Interviewer: The target is a bacterial DUF5615 domain-containing protein: MKILADENVFEPIIEYLRSKGYEVISVRSPELSGASDDEIYQKAVRGKLTIVTMDKDFLRIRRFPPDACGGIILIKIYRRRVDETTEIFRSRFEQLNEQKIQGKLVIITSEGIRIRSSVG

The starting binder is an antibody Fv, numbered sequentially along each chain: VH: QVQLVQSGAEVKKPGASVKVSCKASGYTLRFYYIHWVRQAPGQGLEWMGRIVIGIDYTKYAPRLQDRVTMTRDTSTSTVYMELSSLRSEDTAVYYCARLNDMGDGMDYWGQGTTVTVSS VL: DVVMTQSPLSLPVTLGQPASISCKSSQSLRLDISSSGLNWFQQRPGQSPRRLIYEASNRDSGVPDRFSGSGSGTDFTLKISRVEAEDVGVYYCMQSYEFPITFGQGTRLEIK

Predicted structure:
């Protein structure tokens, strides 16, 4: 699974994902700095990348169908410190596998995981 | 009020192609999934494919992927389904549909287009 | 491909009585703890299909509350608590978990 992390994803989360063996491309890189949500999404579609994002706009599955890319993981955790957010993400992500993520919208909250399909 | 209006019935010979149109009214065709579903006489429903309007992305049923093409014209709010190399088993009513994802709780279906393939 | 199997295929029901239609999938459709990628459609004679239920148990807008969906994983049920004359038609389950989208064979509901 190859990951495209948007600019708002905390660095400790990127480090965790890399520690799990995933290739992570950050939007903070010089090639992608300042990219719109549509530009990020088009890159993920072309490369079959899994998007990791904190941007609620990716809830719009008609505009951002997760099945056209590798899938979308939305970190929907607000008003928490970076270390708390990272620990919640780690705890929830350990419950997932690539099969559950592929082509799906996976919403990670402090309460749990929700999964939506864009197939129909 | 949203409506999907399809082109009229067609009679074709084996080996020909058919292109069915589906025109949306009552909204701008931007960020919608449009599905095509067919129903042979006396038979159940068969999904043919889906076009995502906003990103020019299509997904076809594997059994049909070498013969079906779905396109759009956003200036006329119209989507098209073209099926080539027609066979008698392609005789069916062809529906376009905007199937709801999560959110608005409704779906919209076209009235259906009868395509008859006979020698 | 996910195979969807409905039973019964023919369902004669007395007006005002309940009806129940079963749908089984060849693999799990479970999305998360509370939802599955399973939908129910109604096709009245001579009409286009209409969605009744999405995500196994959620009624579409304008669908009467006598229709309910239940189940998760591989076993799903559509219930009509009190059958009315307008309920005559064919009912289909459809999985929206993975491509290709697939339908059950249909259940023909008739008033006896």
């Amino acid at each position: 699974m190859k990951i495209l992390a948007d600019e708002n994803v905390f660095e400790p989360i990127i480090e965790y994902l890399r520690s799990k063996g995933y290739e992570v491309i950050s939007v903070r890189s010089p090639e992608l700095s300042g990219a719109s949500d549509d530009e990020i999404y088009q890159k993920a579609v072309r490369g079959k990348l899994t998007i990791v994002t904190m941007d609620k706009d990716f809830l719009r599955i008609r505009r951002f169908p997760p099945d056209a890319c590798g899938g979308i993981i939305l970190i929907k955790i607000y008003r928490r410190r970076v270390d708390e957010t990272t620990e919640i993400f780690r705890s929830r992500f350990e419950q997932l596998n690539e099969q559950k993520i592929q082509g799906k919208l996976v919403i990670i909250t402090s309460e749990g995981i929700r999964i939506r399909s864009s197939v129909g | 009020q949203v409506q999907l209006v399809q082109s009229g019935a067609e009679v074709k010979k084996p080996g020909a192609s058919v292109k069915v149109s589906c025109k949306a009214s009552g909204y701008t065709l931007r960020f919608y999934y449009i599905h095509w579903v067919r129903q042979a006489p006396g038979q159940g429903l068969e999904w043919m494919g889906r076009i995502v309007i906003g990103i020019d992305y299509t997904k076809y049923a594997p059994r049909l992927q070498d013969r079906v093409t779905m396109t759009r014209d956003t200036s006329t709010s119209t989507v098209y389904m073209e099926l080539s190399s027609l066979r008698s088993e392609d005789t069916a009513v062809y529906y376009c549909a905007r199937l709801n994802d999560m959110g608005d709780g409704m779906d919209y279906w076209g009235q259906g287009t009868t395509v008859t393939v006979s020698s | 491909d996910v195979v969807m199997t409905q039973s019964p295929l023919s369902l004669p029901v007395t007006l005002g009585q309940p009806a129940s239609i079963s749908c089984k999938s060849s693999q799990s459709l479970r999305l998360d703890i509370s939802s599955s990628g399973l939908n129910w459609f109604q096709q009245r004679p001579g009409q286009s299909p209409r969605r009744l239920i999405y995500e196994a148990s959620n009624r579409d807008s304008g669908v009467p509350d006598r229709f309910s969906g239940s189940g998760s994983g591989t076993d799903f049920t559509l219930k009509i608590s009190r059958v009315e004359a307008e309920d005559v038609g064919v009912y289909y389950c459809m999985q929206s978990y993975e491509f290709p989208i697939t339908f059950g064979q249909g259940t023909r509901l008739e008033i006896k």

How does it sit?

Designer: All structures and binding effects here are computed by a model, not measured. Heavy-chain loops cover the target's stretch from I61 to A68, with heavy-chain R50 and Y57 both engaging target D67. Light-chain loops lie against target K104 and the segment from R114 to G120.

Interviewer: How does a candidate with heavy-chain Y57→E and light-chain L31→K fare?

Designer: It ranks far lower than the start, which remains our template, the best design so far. The tyrosine hydrogen-bonds to target D67 and rests against A68, while the leucine touches target K104, I115 and S117. The candidate has no reliable pose. Both mutations put like charges near each other, but their effects cannot be separated.

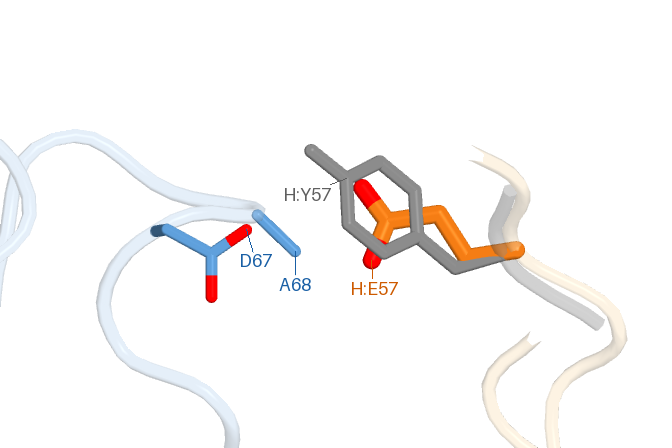
Heavy-chain Y57→E laid onto the earlier pose near target D67 and A68, with the old side chain gray, the new one orange and target residues blue. In every panel, a dashed line is a polar contact in that particular model; only those that persist from model to model count as bonds in the text.

Interviewer: What about heavy-chain G54→E?

Designer: That ranks higher and becomes the template. The CDR-H2 glycine has no stable contact, whereas glutamate forms a salt bridge with target R63. Other contacts shift too, but an acid plausibly suits this arginine-bearing loop.

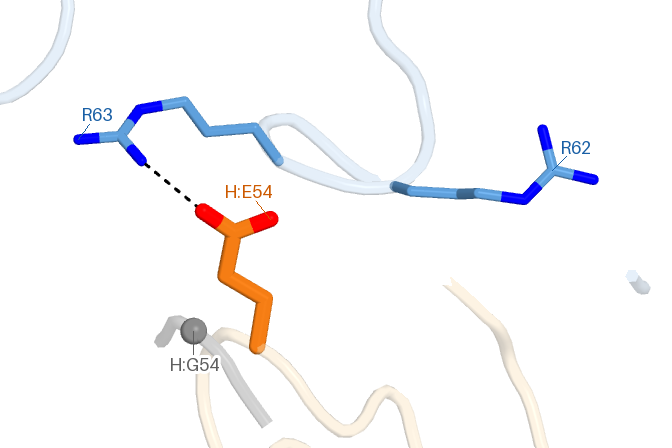
Heavy-chain G54→E with target R62 and R63.

Interviewer: And light-chain F99→K?

Designer: It ranks far lower. The CDR-L3 phenylalanine lies against target D67 and V119, and with lysine the binder cannot be placed confidently. A flexible, charged chain probably cannot replace the ring's packing, even with an acid nearby.

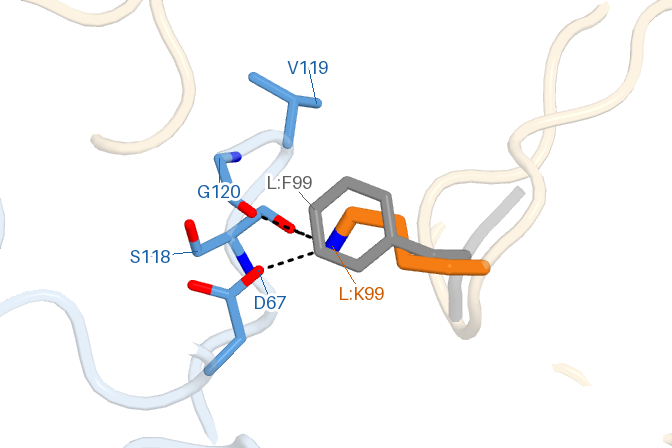
Light-chain F99→K with target D67, S118, V119 and G120.

Interviewer: What does light-chain L31→Y do?

Designer: The candidate falls far below the template. This CDR-L1 leucine fits against target strand residues K104 and I115, while tyrosine yields no dependable pose. The site may prefer a compact, nonpolar side chain.

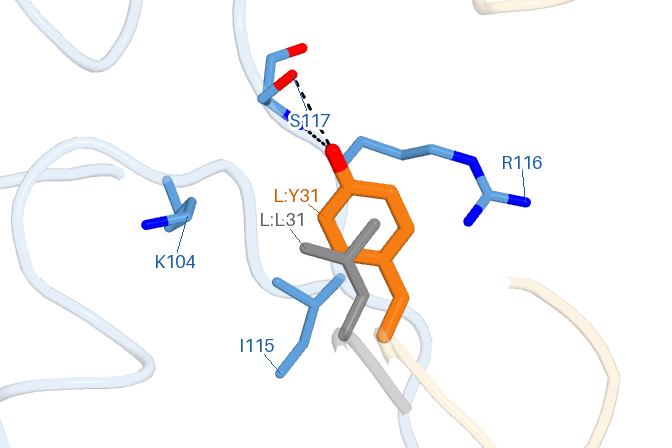
Light-chain L31→Y with target K104, I115, R116 and S117.

Interviewer: Take heavy-chain F31→D together with heavy-chain L99→I.

Designer: The pair ranks higher, and both mutations join the template. In CDR-H1, a backbone hydrogen bond from position 31 to target R62 gives way to a salt bridge. Position 99, in CDR-H3, has no lasting contact before or after. Charge pairing is a plausible explanation, though neither mutation is tested alone.

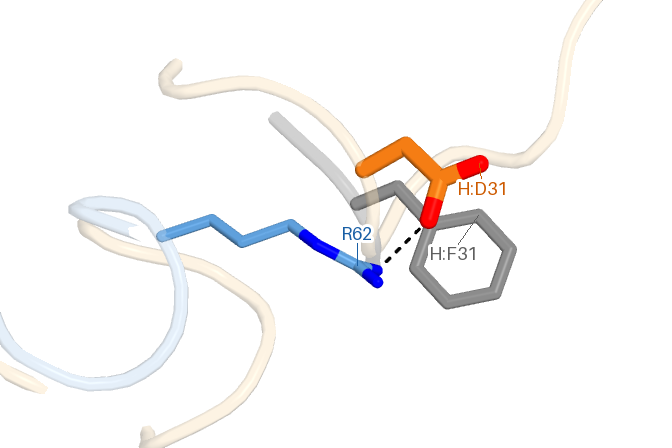
Heavy-chain F31→D with target R62.

Interviewer: Where does heavy-chain R50→L land?

Designer: Far lower. The CDR-H2 arginine makes a salt bridge with target D67 and a hydrogen bond to the backbone of target S118. Leucine can do neither and holds no steady contact, which likely explains the drop.

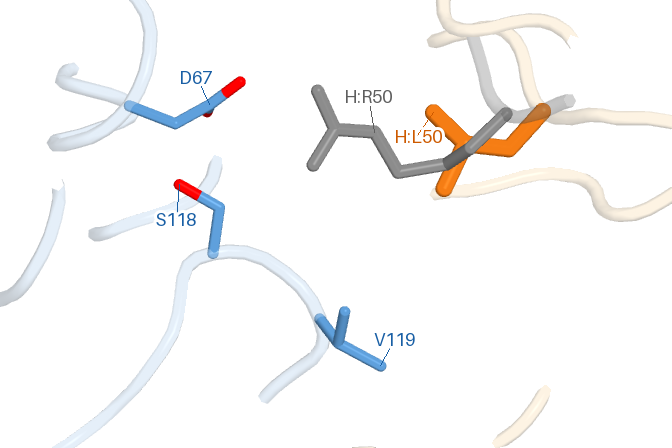
Heavy-chain R50→L with target D67, S118 and V119.

Interviewer: How about heavy-chain Y57→N?

Designer: It ranks far lower. In the template, this CDR-H2 tyrosine covers target P65, D67 and A68, and hydrogen-bonds to both the side chain and backbone of D67. Asparagine gives no trustworthy pose. Although polar, it presumably lacks the necessary reach and surface.

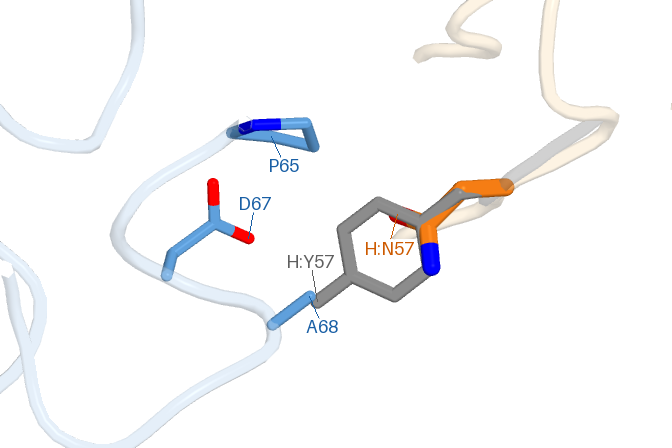
Heavy-chain Y57→N laid onto the earlier pose, with target P65, D67 and A68.

Interviewer: And light-chain D32→L?

Designer: That candidate ranks lower. The CDR-L1 aspartate leans on target R114 and hydrogen-bonds to the backbone of I115. Leucine keeps neither contact, and new heavy-chain contacts with target S118 and V119 apparently do not compensate.

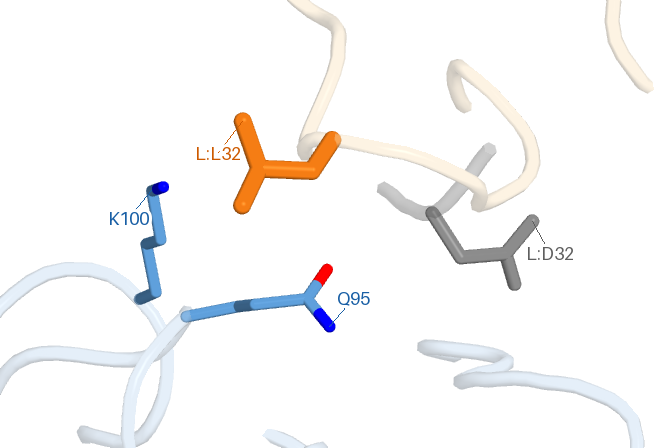
Light-chain D32→L, with the old binder laid onto the new pose near target Q95 and K100.

Interviewer: What happens with light-chain Y97→D?

Designer: It ranks lower. This CDR-L3 position keeps its backbone hydrogen bond to target K104 but stops packing against it. Light-chain E98 gains a salt bridge to that lysine, while light-chain D32 loses its contacts. The ring seems more useful here than an extra charge.

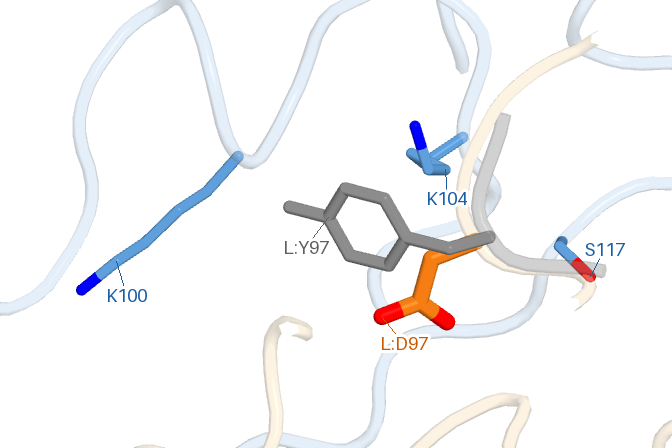
Light-chain Y97→D with target K100, K104 and S117.

Interviewer: What of its neighbour, light-chain S96→K?

Designer: Lower than the template. Like serine, lysine makes a backbone hydrogen bond to target S117 and touches V119, and it adds a hydrogen bond to the backbone of target G120. The contacts do not explain the decline.

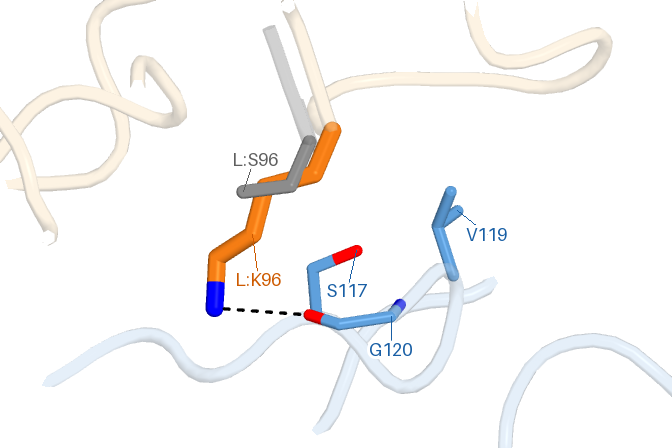
Light-chain S96→K with target S117, V119 and G120.

Interviewer: And light-chain S96→F?

Designer: It ranks about level, so the template keeps serine. The contacts with target S117 and V119 persist, amid gains and losses elsewhere. Bulk alone therefore seems unlikely to be lysine's problem.

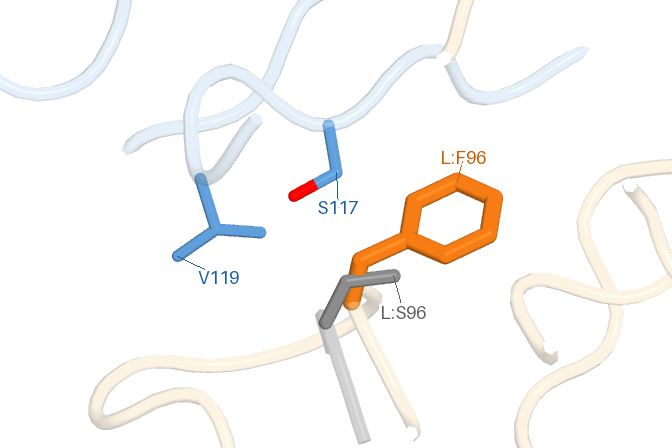
Light-chain S96→F with target S117 and V119.

Interviewer: Suppose light-chain S96→N and Y97→D come together.

Designer: They rank far lower. The original residues contact target S117, V119 and K104, but the candidate has no convincing pose. Since Y97→D alone costs less, asparagine appears to add harm, at least in this combination.

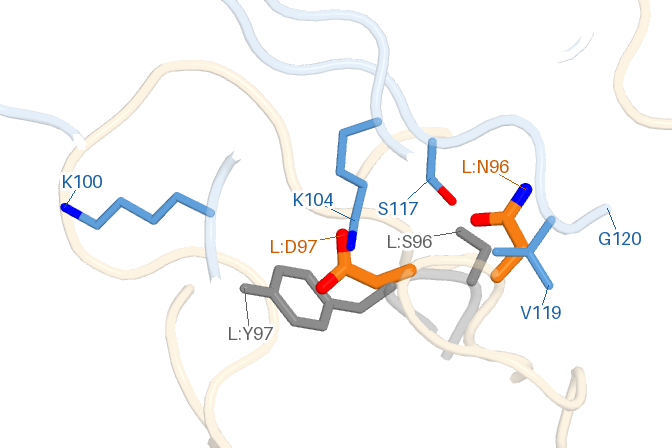
Light-chain S96→N and Y97→D with target K100, K104, S117, V119 and G120.

Interviewer: How do heavy-chain Y57→F and light-chain D32→Y fare?

Designer: This candidate ranks far lower, and its placement is uncertain. Phenylalanine lacks the hydroxyl for hydrogen bonding to target D67, while the light-chain mutation removes the acid beside target R114 and I115. Either loss, or both, could be responsible.

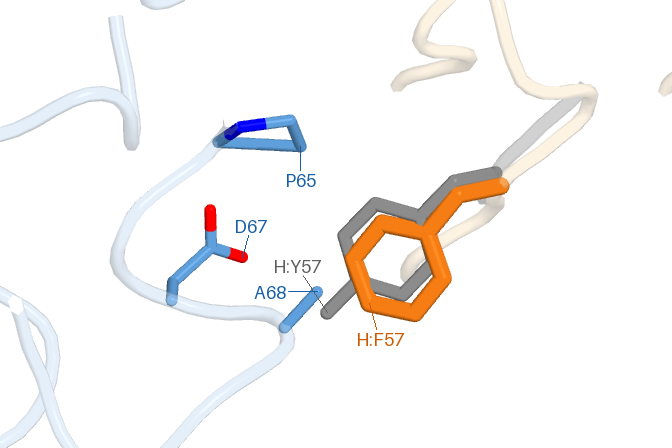
Heavy-chain Y57→F with target P65, D67 and A68.

Interviewer: What about light-chain G37→A?

Designer: It ranks far higher and becomes the template. The CDR-L1 glycine has no stable contact, and alanine only grazes target S117, so direct contact explains little. Elsewhere, light-chain L31 gains packing with target R114 and a backbone hydrogen bond with I115, and heavy-chain K59 meets target D67, while some light-chain contacts with target K104 and I115 disappear. Alanine restricts the backbone more than glycine does, so it may steady the loop.

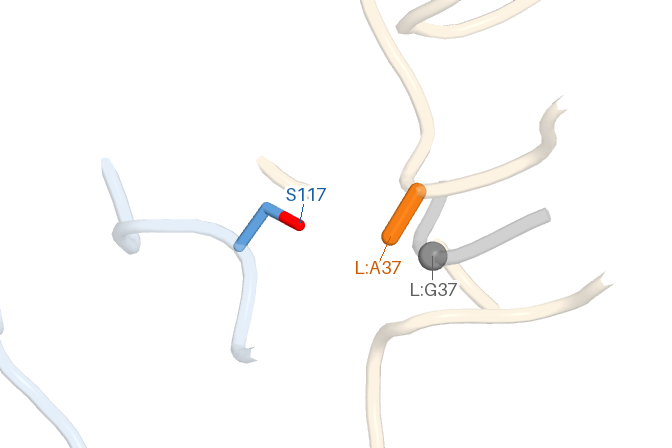
Light-chain G37→A with target S117.

Interviewer: And heavy-chain D101→S with light-chain D32→E?

Designer: Together they rank far lower. In CDR-H3, serine keeps the backbone hydrogen bond with target G120 and adds contacts there and at V119. Glutamate retains the salt bridge to target R114 and adds a hydrogen bond to the backbone of I115. Some packing is lost elsewhere, including heavy-chain I99 against target V119, but the contacts neither clearly explain the fall nor single out one mutation.

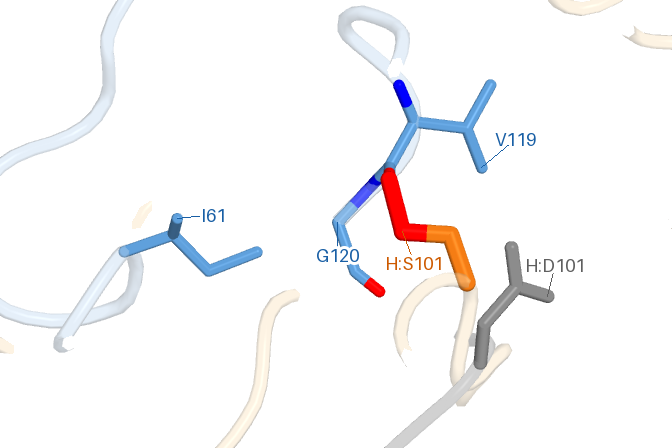
Heavy-chain D101→S, with the old binder laid onto the new pose near target I61, V119 and G120.

Interviewer: What does heavy-chain E54→G do?

Designer: Returning to glycine ranks far lower. It removes the salt bridge to target R63 and the packing against R62, and neighbouring heavy-chain I55 also loses touch with target R63. That agrees with the earlier gain from glutamate here.

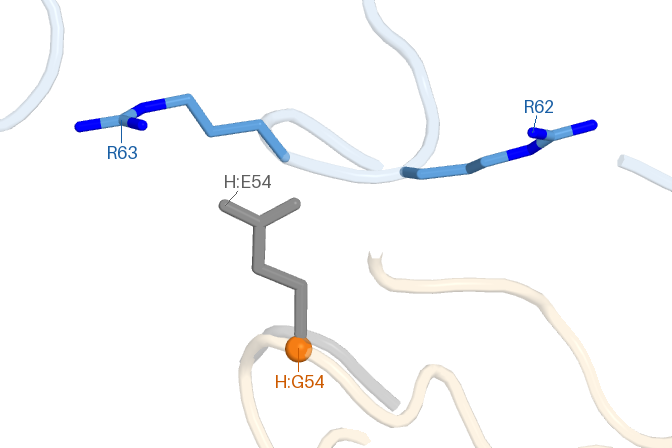
Heavy-chain E54→G with target R62 and R63.

Interviewer: Which design ranks highest overall?

Designer: The template carrying heavy-chain F31→D, G54→E and L99→I with light-chain G37→A. It ranks far higher than the start, and its interface is predicted with confidence. Its sequence is: VH: QVQLVQSGAEVKKPGASVKVSCKASGYTLRDYYIHWVRQAPGQGLEWMGRIVIEIDYTKYAPRLQDRVTMTRDTSTSTVYMELSSLRSEDTAVYYCARINDMGDGMDYWGQGTTVTVSS VL: DVVMTQSPLSLPVTLGQPASISCKSSQSLRLDISSSALNWFQQRPGQSPRRLIYEASNRDSGVPDRFSGSGSGTDFTLKISRVEAEDVGVYYCMQSYEFPITFGQGTRLEIK

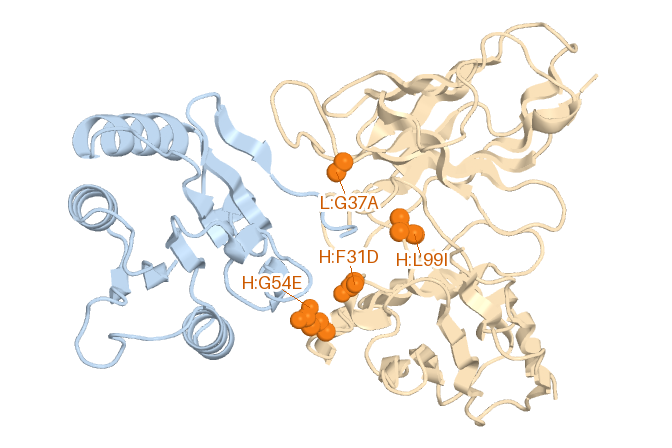
The whole final complex, with the target pale blue, the binder pale orange and side chains that differ from the start as orange spheres.

Interviewer: So what does this target want from a binder?

Designer: On the heavy chain, the predictions favor an acid at 54 facing target R63, arginine at 50 pairing with target D67, and tyrosine at 57 offering both ring and hydroxyl around target P65, D67 and A68. Heavy-chain D31 and I99 help as a pair, though only I99 contacts the target in the final model, at V119.

On the light chain, they favor leucine at 31 along target R114, I115 and S117, aspartate at 32 beside target R114, and alanine over glycine at 37. Aromatic rings suit light-chain 97, against target K104 and I115, and light-chain 99, against target D67 and S118.

They disfavor trading those packing residues for charges, replacing heavy-chain R50 or light-chain D32 with leucine, and putting lysine at light-chain 96, where phenylalanine is tolerated. Even an opposite charge nearby or an added hydrogen bond does not guarantee stronger predicted binding.